Side-chain swaps in a nanobody directed at a bacterial gamma-glutamylcyclotransferase family protein

The target is a bacterial protein of the gamma-glutamylcyclotransferase family, and the sequence used may represent one domain of it. The binder is a 124-residue nanobody (VHH).

Target sequence: MFVYGTLRAGGANHYLLAGQTLVGSARTEPAFEFASLGAYPAMALGGRTSVIGEVYAVDAAGLAKLDWLEGHPEYYRRTPIRLDSGDDVLAYLLSPELIEGHSRIPNGDWMDVQQCEEE

Starting nanobody: EVQLVESGGGLVRAGGSLRLSCAASLRSLFSGRSIVGWFRQDPGKEREFVAAIGRLDGSTSYPDSVKGRFTISKDNARNAVYLQMNNLKPEDTAVYYCAVGYSGGYRASSFRYWGQGTQVTVSS

Computed backbone of the complex, before any changes:
């Protein structure tokens, strides 16, 4: 599972990955829209953003917790994506319609947006 | 098929209390990203925000017109949300709607799924 927002290390929801194995840091191929919804970001199909995140090996119980957090499939949808390494992983994506009108994060790093907005 | 079902409405005298319930047909509707809200509507008017609760952090929000009288709460085990309405006034008479949204804001347009409504009537 590729995580790019509040589930990342230091994020507000990272505790939901307790007991799951960190595989490593990663970034996606440059094929996405990446937007801020305010309290959390969204990745959507389309666009040219390479999104920065972390990959976790998640068991069935861990997957159920993440599906609950993200509202799969009614809100976010668990979707195969490709990393810039060529590896395929799962990530939670939002429909492009649901990010219309929201600010884009062109450098692909949610943690930069979070730091800049504290003023 | 998405369904939100309100219950607990009815007729009550001024100063009385009612407890409204909202249940979701799908567990994922009350997900960690969701905000559950209550709205009310008089005939011919727009829906008025009454209360909201963040499903994950439990944070609550109320307009001044109901603050201190109304309390929103959740029950994870029953997958339900409640609105406790105390010290009811005739001006609280309305159809009350449960709604689910995912992004910020407490306007009706920020909410994606809606129930059918339950009537609350407060007699003087």
């Amino acid at each position: 599972m590729f995580v790019y927002g509040t589930l990342r290390a230091g994020g507000a929801n990272h505790y939901l990955l307790a007991g799951q194995t960190l595989v490593g840091s990663a970034r996606t191929e440059p094929a996405f829209e990446f937007a801020s919804l305010g309290a959390y970001p969204a990745m959507a199909l389309g666009g040219r953003t390479s999104v920065i995140g972390e990959v976790y090996a998640v068991d069935a119980a861990g997957l159920a917790k993440l599906d609950w957090l993200e509202g799969h499939p009614e809100y976010y949808r668990r979707t195969p994506i490709r990393l810039d390494s060529g590896d395929d992983v799962l990530a939670y994506l939002l429909s492009p319609e649901l990010i219309e009108g929201h600010s884009r994060i062109p450098n692909g790093d949610w943690m930069d947006v979070q730091q800049c907005e504290e003023e | 098929e998405v369904q939100l079902v309100e219950s607990g409405g009815g007729l009550v005298r001024a100063g009385g209390s009612l407890r409204l319930s909202c249940a979701a047909s799908l567990r994922s509707l009350f997900s960690g990203r969701s905000i559950v809200g209550w709205f009310r509507q008089d005939p011919g008017k727009e829906r008025e925000f009454v209360a909201a609760i963040g499903r994950l952090d439990g944070s609550t929000s109320y307009p001044d017109s109901v603050k201190g009288r109304f309390t929103i709460s959740k029950d994870n085990a029953r997958n339900a949300v409640y609105l406790q309405m105390n010290n009811l006034k005739p001006e609280d008479t309305a159809v009350y709607y449960c709604a689910v949204g995912y992004s910020g804001g407490y306007r009706a347009s920020s909410f994606r799924y809606w129930g059918q409504g339950t009537q609350v009537t407060v007699s003087s």

The site centres on the target's helical residues Asp67 to Glu70 and the following loop, Gly71 to Tyr75, with Thr6, Tyr40 and Leu98 nearby. Numbering is sequential along each chain and follows no antibody scheme. All structures and binding changes come from computational assessment of predicted interfaces, not from measurement. Each candidate carries one or more swaps in the nanobody and is compared with the template, the best design up to that point.

(1) Against the target, the candidate combining p.Ser31Val in CDR1 and p.Tyr102Val in CDR3 is predicted to perform worse than the template. In the template, Ser31 grazes the target's Trp68, Leu69 and Gly71, while Tyr102 rests against target Tyr75 and forms a backbone hydrogen bond with target Tyr40. The candidate yields no reliable bound structure. Valine could crowd the first position or fail to replace the ring at the second, but the effects cannot be separated.

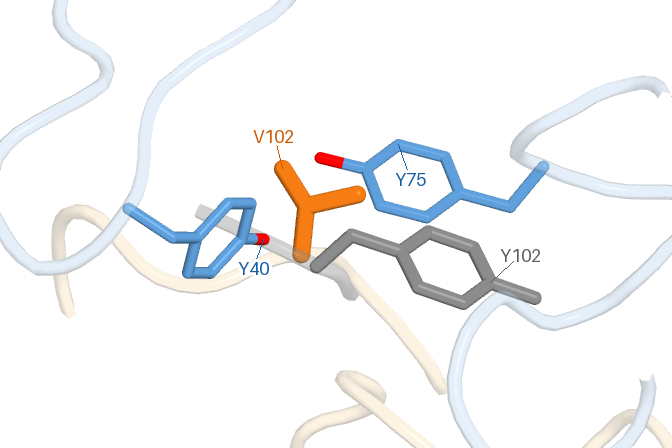
The p.Tyr102Val swap, overlaid on the earlier design's pose beside target Tyr40 and Tyr75, with the old side chain gray, the new one orange and target residues blue. Dashes in these pictures mark polar contacts in a single prediction; the description keeps to bonds found in a majority of the models.

(2) The CDR1 swap p.Gly32Leu probably impairs binding, according to the model. Gly32 is hydrogen-bonded to the target's Trp68, main chain to main chain, and with leucine the complex can no longer be placed with confidence. Such a bond requires close approach, so a bulky side chain may obstruct it or disfavor the loop shape that glycine allows.

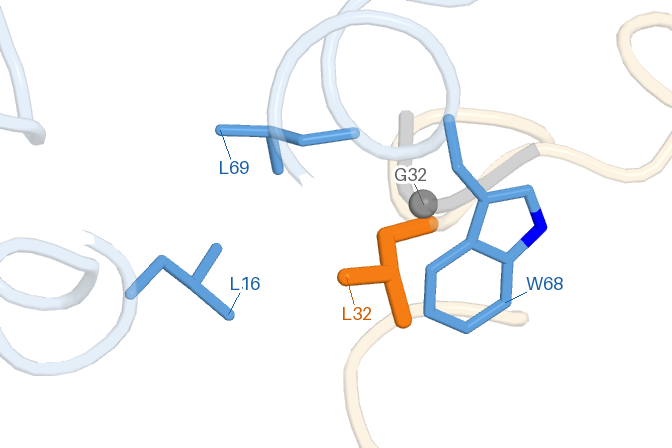
The p.Gly32Leu swap near target Leu16, Trp68 and Leu69.

(3) The CDR1 candidate p.Ser31His is annotated as a probable loss in predicted affinity. Ser31 makes only glancing contact with the target's Trp68, Leu69 and Gly71, yet histidine leaves the binding mode uncertain. A lightly engaged position need not have spare room, and the imidazole ring may be too large here.

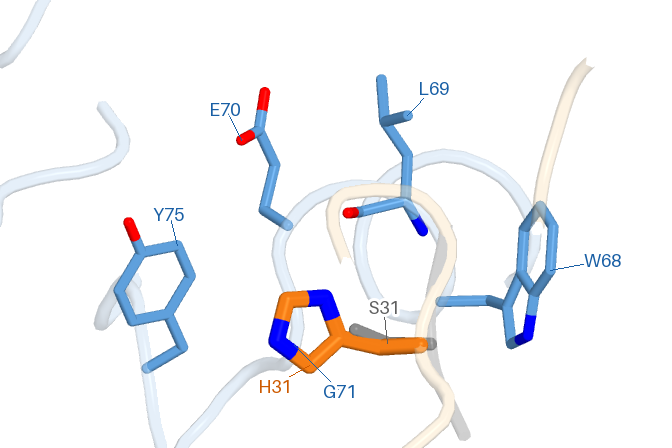
The p.Ser31His swap beside target Trp68 to Gly71 and Tyr75.

(4) Built from the template with p.Leu26Lys and p.Gly32Met, both in CDR1, this candidate is the weaker predicted binder. Leu26 ordinarily lies against the target's Glu74, and Gly32 bonds to the backbone of target Trp68. Lysine could in principle pair with the glutamate, but no dependable pose emerges. Methionine may repeat the difficulty seen with leucine at position 32, although neither swap is isolated.

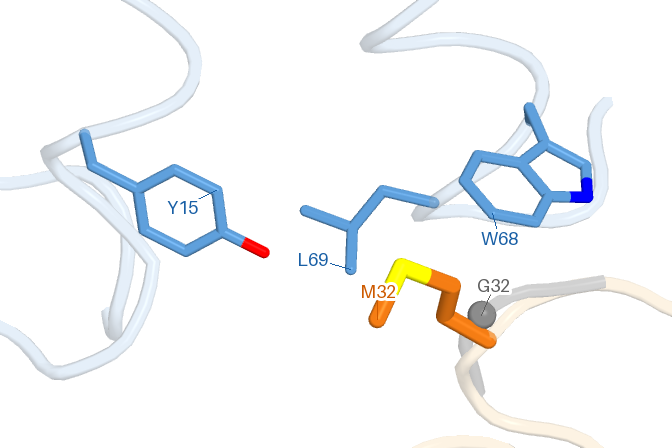
The p.Gly32Met swap near target Tyr15, Trp68 and Leu69.

(5) The CDR3 candidate p.Tyr102Asn is expected to bind less well than the template. Its placement on the target is unresolved, so neither the backbone bond to target Tyr40 nor the packing with target Tyr75 can be confirmed. Asparagine retains the same main-chain groups, which suggests that the missing aromatic surface is what matters.

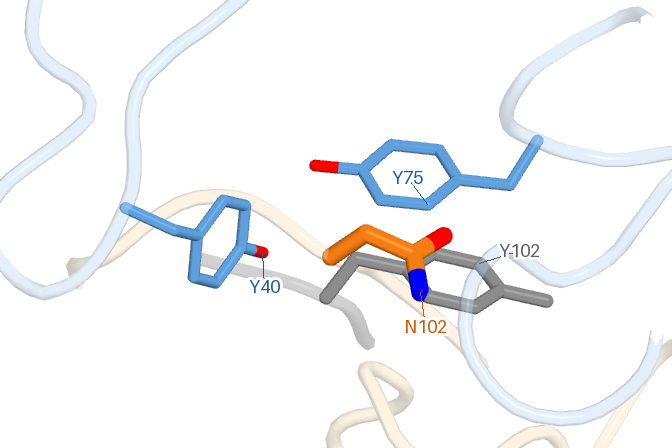
The p.Tyr102Asn swap beside target Tyr40 and Tyr75.

(6) In the model, the CDR1 swap p.Arg33Asn probably weakens binding. Arg33 forms a salt bridge with the target's Glu70, a hydrogen bond with Thr6 and a main-chain bond with Leu69, and also packs among these neighbours and the target's Tyr40 and Tyr75. With asparagine, no convincing complex is obtained. The short, neutral amide presumably supplies neither the reach nor the charge this acidic and aromatic patch favors.

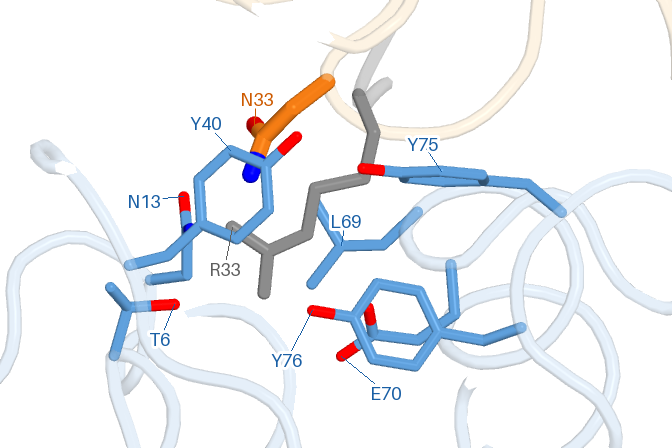
The p.Arg33Asn swap, overlaid on the earlier design's pose, with target Thr6, Tyr40, Leu69, Glu70 and Tyr75.

(7) The CDR1 candidate p.Ser31Gly registers as a probable gain in predicted affinity. Glycine still brushes the target's Trp68 and Leu69 but no longer Gly71, while nanobody Tyr113 in CDR3 gains packing against target Glu74. Removing the side chain may let the loops settle more favorably, consistent with the poorer results for larger residues here. This candidate becomes the template.

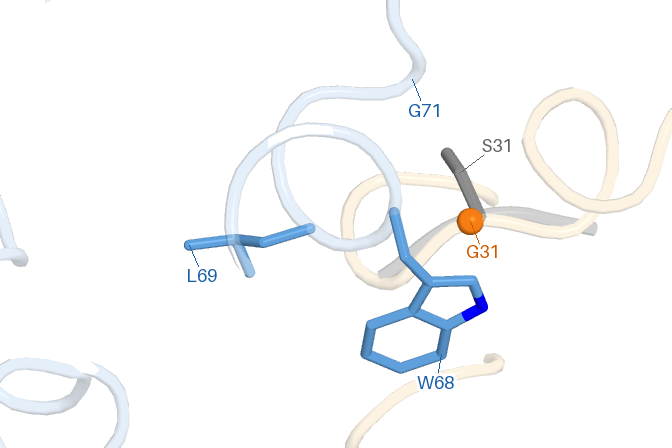
The p.Ser31Gly swap beside target Trp68, Leu69 and Gly71.

(8) Derived from the new template, the CDR3 candidate p.Gly104Tyr is predicted to be neither stronger nor weaker. Neither glycine nor tyrosine maintains contact with the target, so the added ring apparently finds no partner. The template keeps Gly104.

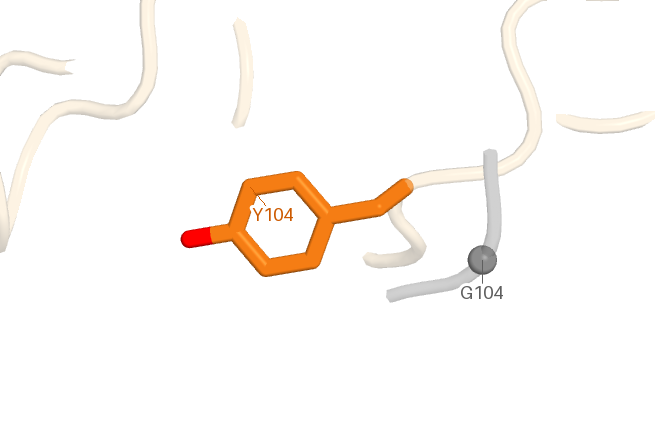
The p.Gly104Tyr swap, with no target residue close enough to be drawn.

(9) The candidate pairing p.Arg33His in CDR1 with p.Arg112Asp in CDR3 performs far worse than the template in the prediction. It gives up the Arg33 side chain that pairs with target Glu70, and also Arg112, which in this template touches target Leu98 and hydrogen-bonds to the backbone of target Glu74. No trustworthy pose remains. Losing positive charge and adding a carboxylate plausibly suits this acidic site poorly, though each swap's share is unknown.

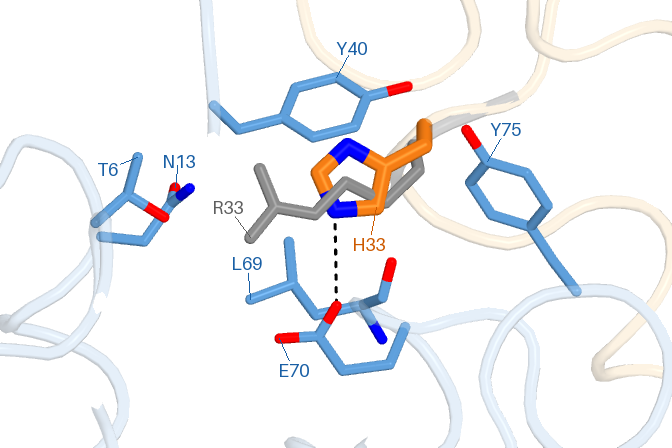
The p.Arg33His swap among target Thr6, Tyr40, Leu69, Glu70 and Tyr75.

(10) The CDR1 swap p.Ser28Ile probably causes a large drop in modelled binding. In the template, Ser28 sits against the target's Gly71 and hydrogen-bonds to Glu74 and the backbone of His72. The isoleucine candidate cannot be positioned reliably. A larger, purely hydrocarbon side chain has no hydroxyl to offer this polar loop, which likely explains the loss.

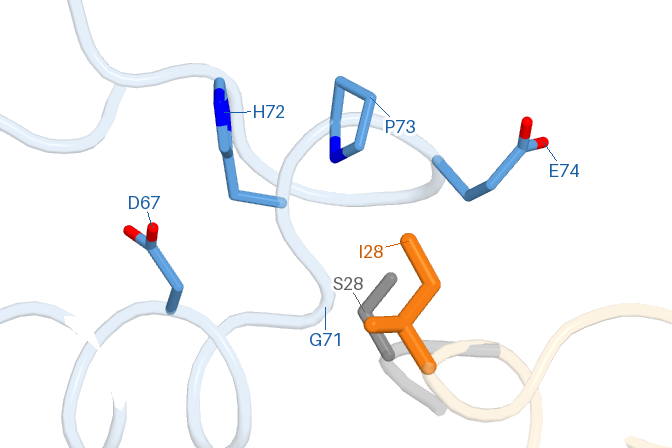
The p.Ser28Ile swap beside target Asp67 and Gly71 to Glu74.

(11) The combination of p.Arg55Ile in CDR2 and p.Gly104Tyr in CDR3 is annotated as probably a far better binder in the model. Arg55 has no persistent target contact, whereas Ile55 packs against the target's Trp68, and neighbouring nanobody Leu56 gains contact with target Leu69. Tyr104 still makes no steady contact. Because p.Gly104Tyr alone is neutral, the gain most likely comes from isoleucine covering a hydrophobic patch on the helix. Both swaps enter the template.

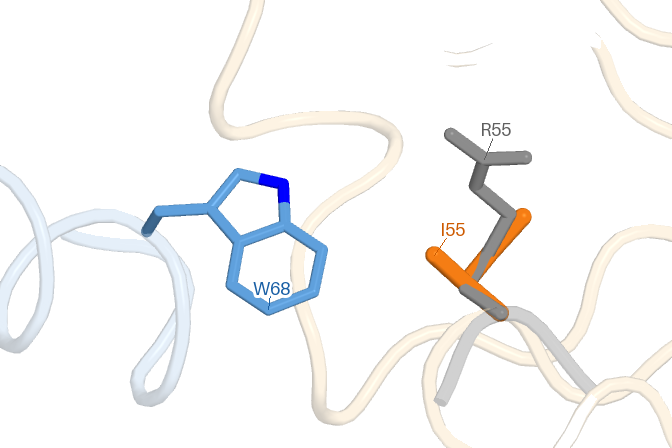
The p.Arg55Ile swap beside target Trp68.

(12) Made from this template, the CDR3 candidate p.Tyr104Trp has about the same predicted affinity. Tryptophan, like tyrosine and glycine before it, forms no lasting contact with the target, so ring size seems unimportant here. Tyr104 is retained.

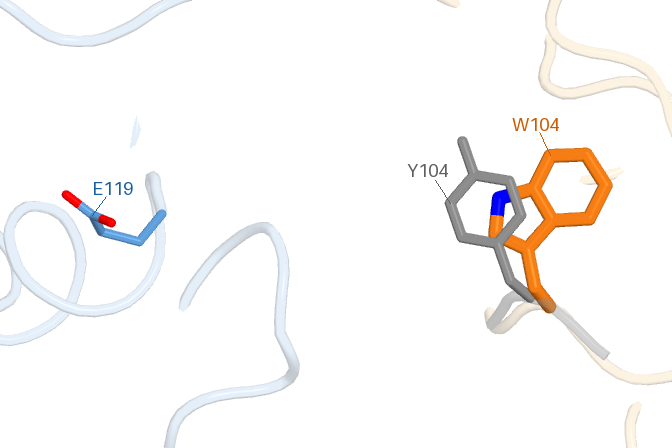
The p.Tyr104Trp swap, with target Glu119.

(13) Against the target, the candidate with p.Ser28Gly in CDR1 and p.Tyr102His in CDR3 is computed to fare far worse than the template. His102 preserves the contacts with target Tyr40 and Tyr75. Gly28 has a backbone bond to target Glu74 but loses serine's hold on Gly71 and His72. Elsewhere, nanobody Leu29 and Tyr113 lose their packing and backbone bond, respectively, with target Glu74, and nanobody Phe30 loses its backbone bond with target Trp68. New packing of nanobody Arg33 against target Tyr76, and of Tyr104 against target Ala39, does not compensate. The pattern points toward the missing hydroxyl, but histidine may also contribute.

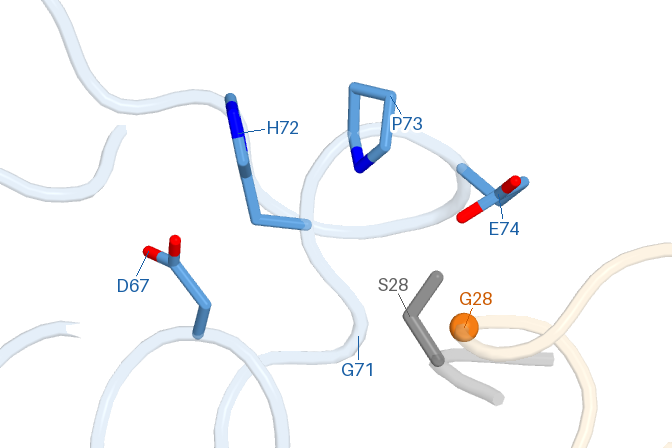
The p.Ser28Gly swap beside target Asp67 and Gly71 to Glu74.

(14) The CDR3 swap p.Arg107Ser probably makes no difference to predicted binding. Neither residue engages the target steadily, which suggests that positive charge offers little outside the interface. The template is unchanged.

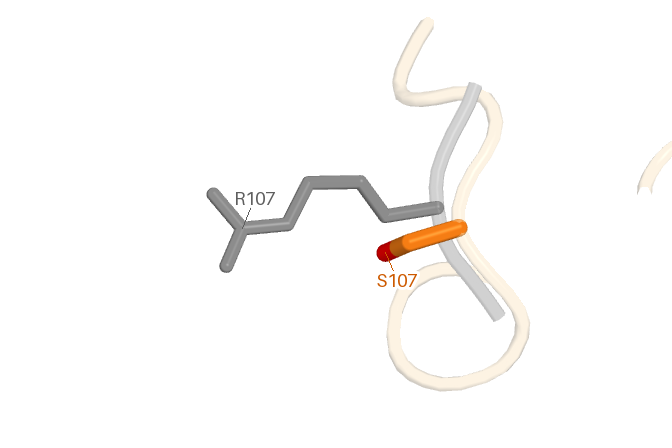
The p.Arg107Ser swap, with no target residue within drawing range.

(15) The CDR1 candidate p.Ser28Thr is classed as a probable improvement in computed affinity. Threonine keeps the hydrogen bonds to the target's Glu74 and His72 backbone, and extends the packing from Gly71 to Asp67 and His72. Its methyl group appears to fill spare space while its hydroxyl does the polar work that isoleucine and glycine cannot. Thr28 is carried into the template.

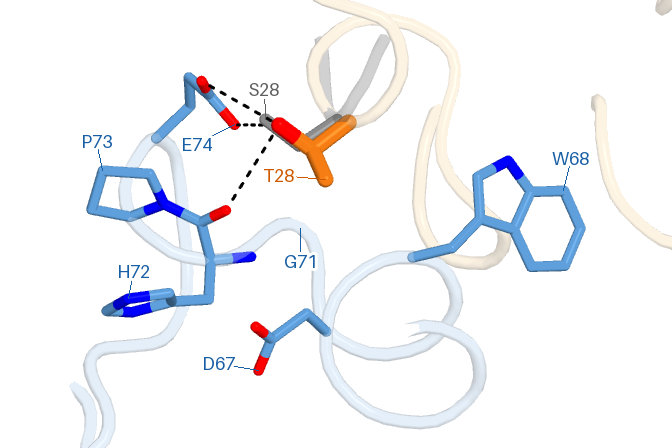
The p.Ser28Thr swap among target Asp67, Trp68 and Gly71 to Glu74.

(16) Built on the updated template, the CDR2 candidate p.Ile55Phe is the weaker binder by prediction. Ile55 packs against the target's Trp68, which phenylalanine only skims. Hydrophobicity alone thus seems insufficient, and the compact, branched side chain probably fits the indole better than a rigid ring does. Ile55 stays.

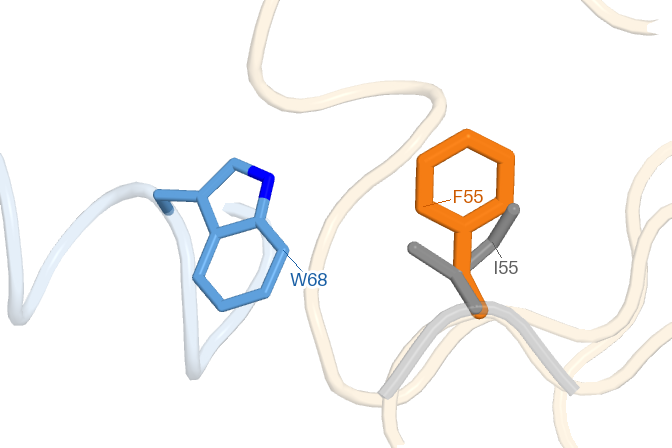
The p.Ile55Phe swap beside target Trp68.

(17) The candidate carrying p.Phe30Thr in CDR1 and p.Leu56Tyr in CDR2 is predicted to perform worse than the template. Thr30 lacks the backbone bond that Phe30 makes with target Trp68 and has only marginal contact there. Tyr56 packs against and hydrogen-bonds to target Asn13, replacing leucine's contacts with target Trp68 and Leu69. Both swaps loosen contact with the helix, and the new polar bond apparently does not make up for it, but neither can be singled out. Neither is kept.

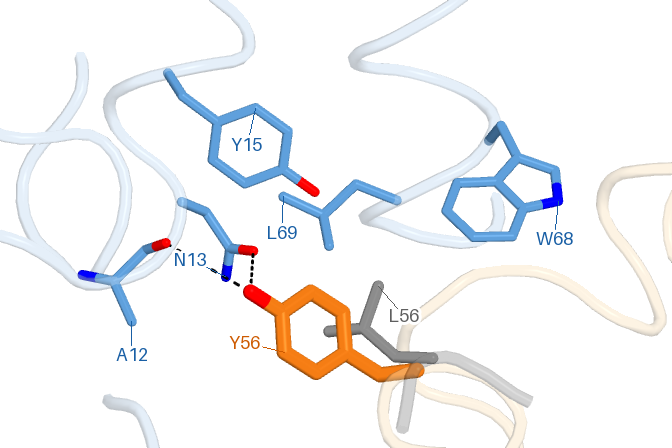
The p.Leu56Tyr swap near target Asn13, Tyr15, Trp68 and Leu69.

The best design overall is candidate 15, which carries p.Ser28Thr, p.Ser31Gly, p.Arg55Ile and p.Gly104Tyr. It is predicted to bind far better than the starting nanobody, with a confidently modelled interface.

Final nanobody: EVQLVESGGGLVRAGGSLRLSCAASLRTLFGGRSIVGWFRQDPGKEREFVAAIGILDGSTSYPDSVKGRFTISKDNARNAVYLQMNNLKPEDTAVYYCAVGYSYGYRASSFRYWGQGTQVTVSS

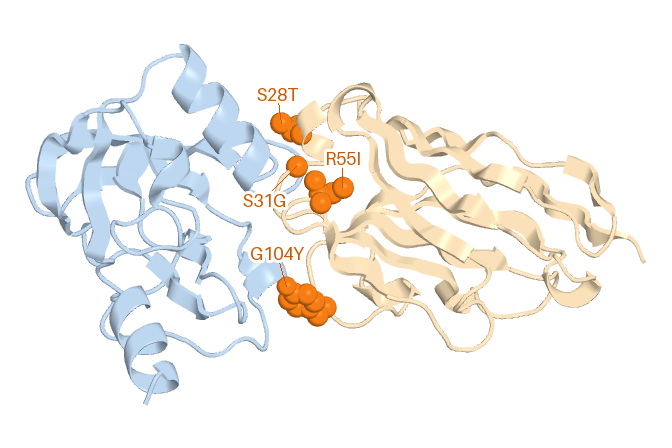
The whole final complex, with the target pale blue, the nanobody pale orange and the side chains that differ from the start as orange spheres.

For this target, the predictions favor an interface led by CDR1. Nanobody position 28 needs a small hydroxyl-bearing side chain, preferably threonine, for the target's Gly71 to Glu74 loop. Glycine is preferred at positions 31 and 32, next to the helix, and position 33 favors a long, positive arginine that pairs with target Glu70. In CDR2, aliphatic Ile55 and Leu56 suit the target's Trp68 and Leu69. In CDR3, position 102 favors an aromatic ring against target Tyr75, with Arg112 and Tyr113 in support near target Leu98 and Glu74, while positions 104 and 107 tolerate the changes tried.

The predictions argue against bulk at nanobody positions 31 and 32, loss of the hydroxyl at 28, shorter neutral residues at 33, a small amide at 102, and arginine or phenylalanine at 55. Keeping Leu26, Phe30, Leu56 and Arg112 is prudent but less well supported, because each is replaced only alongside another swap.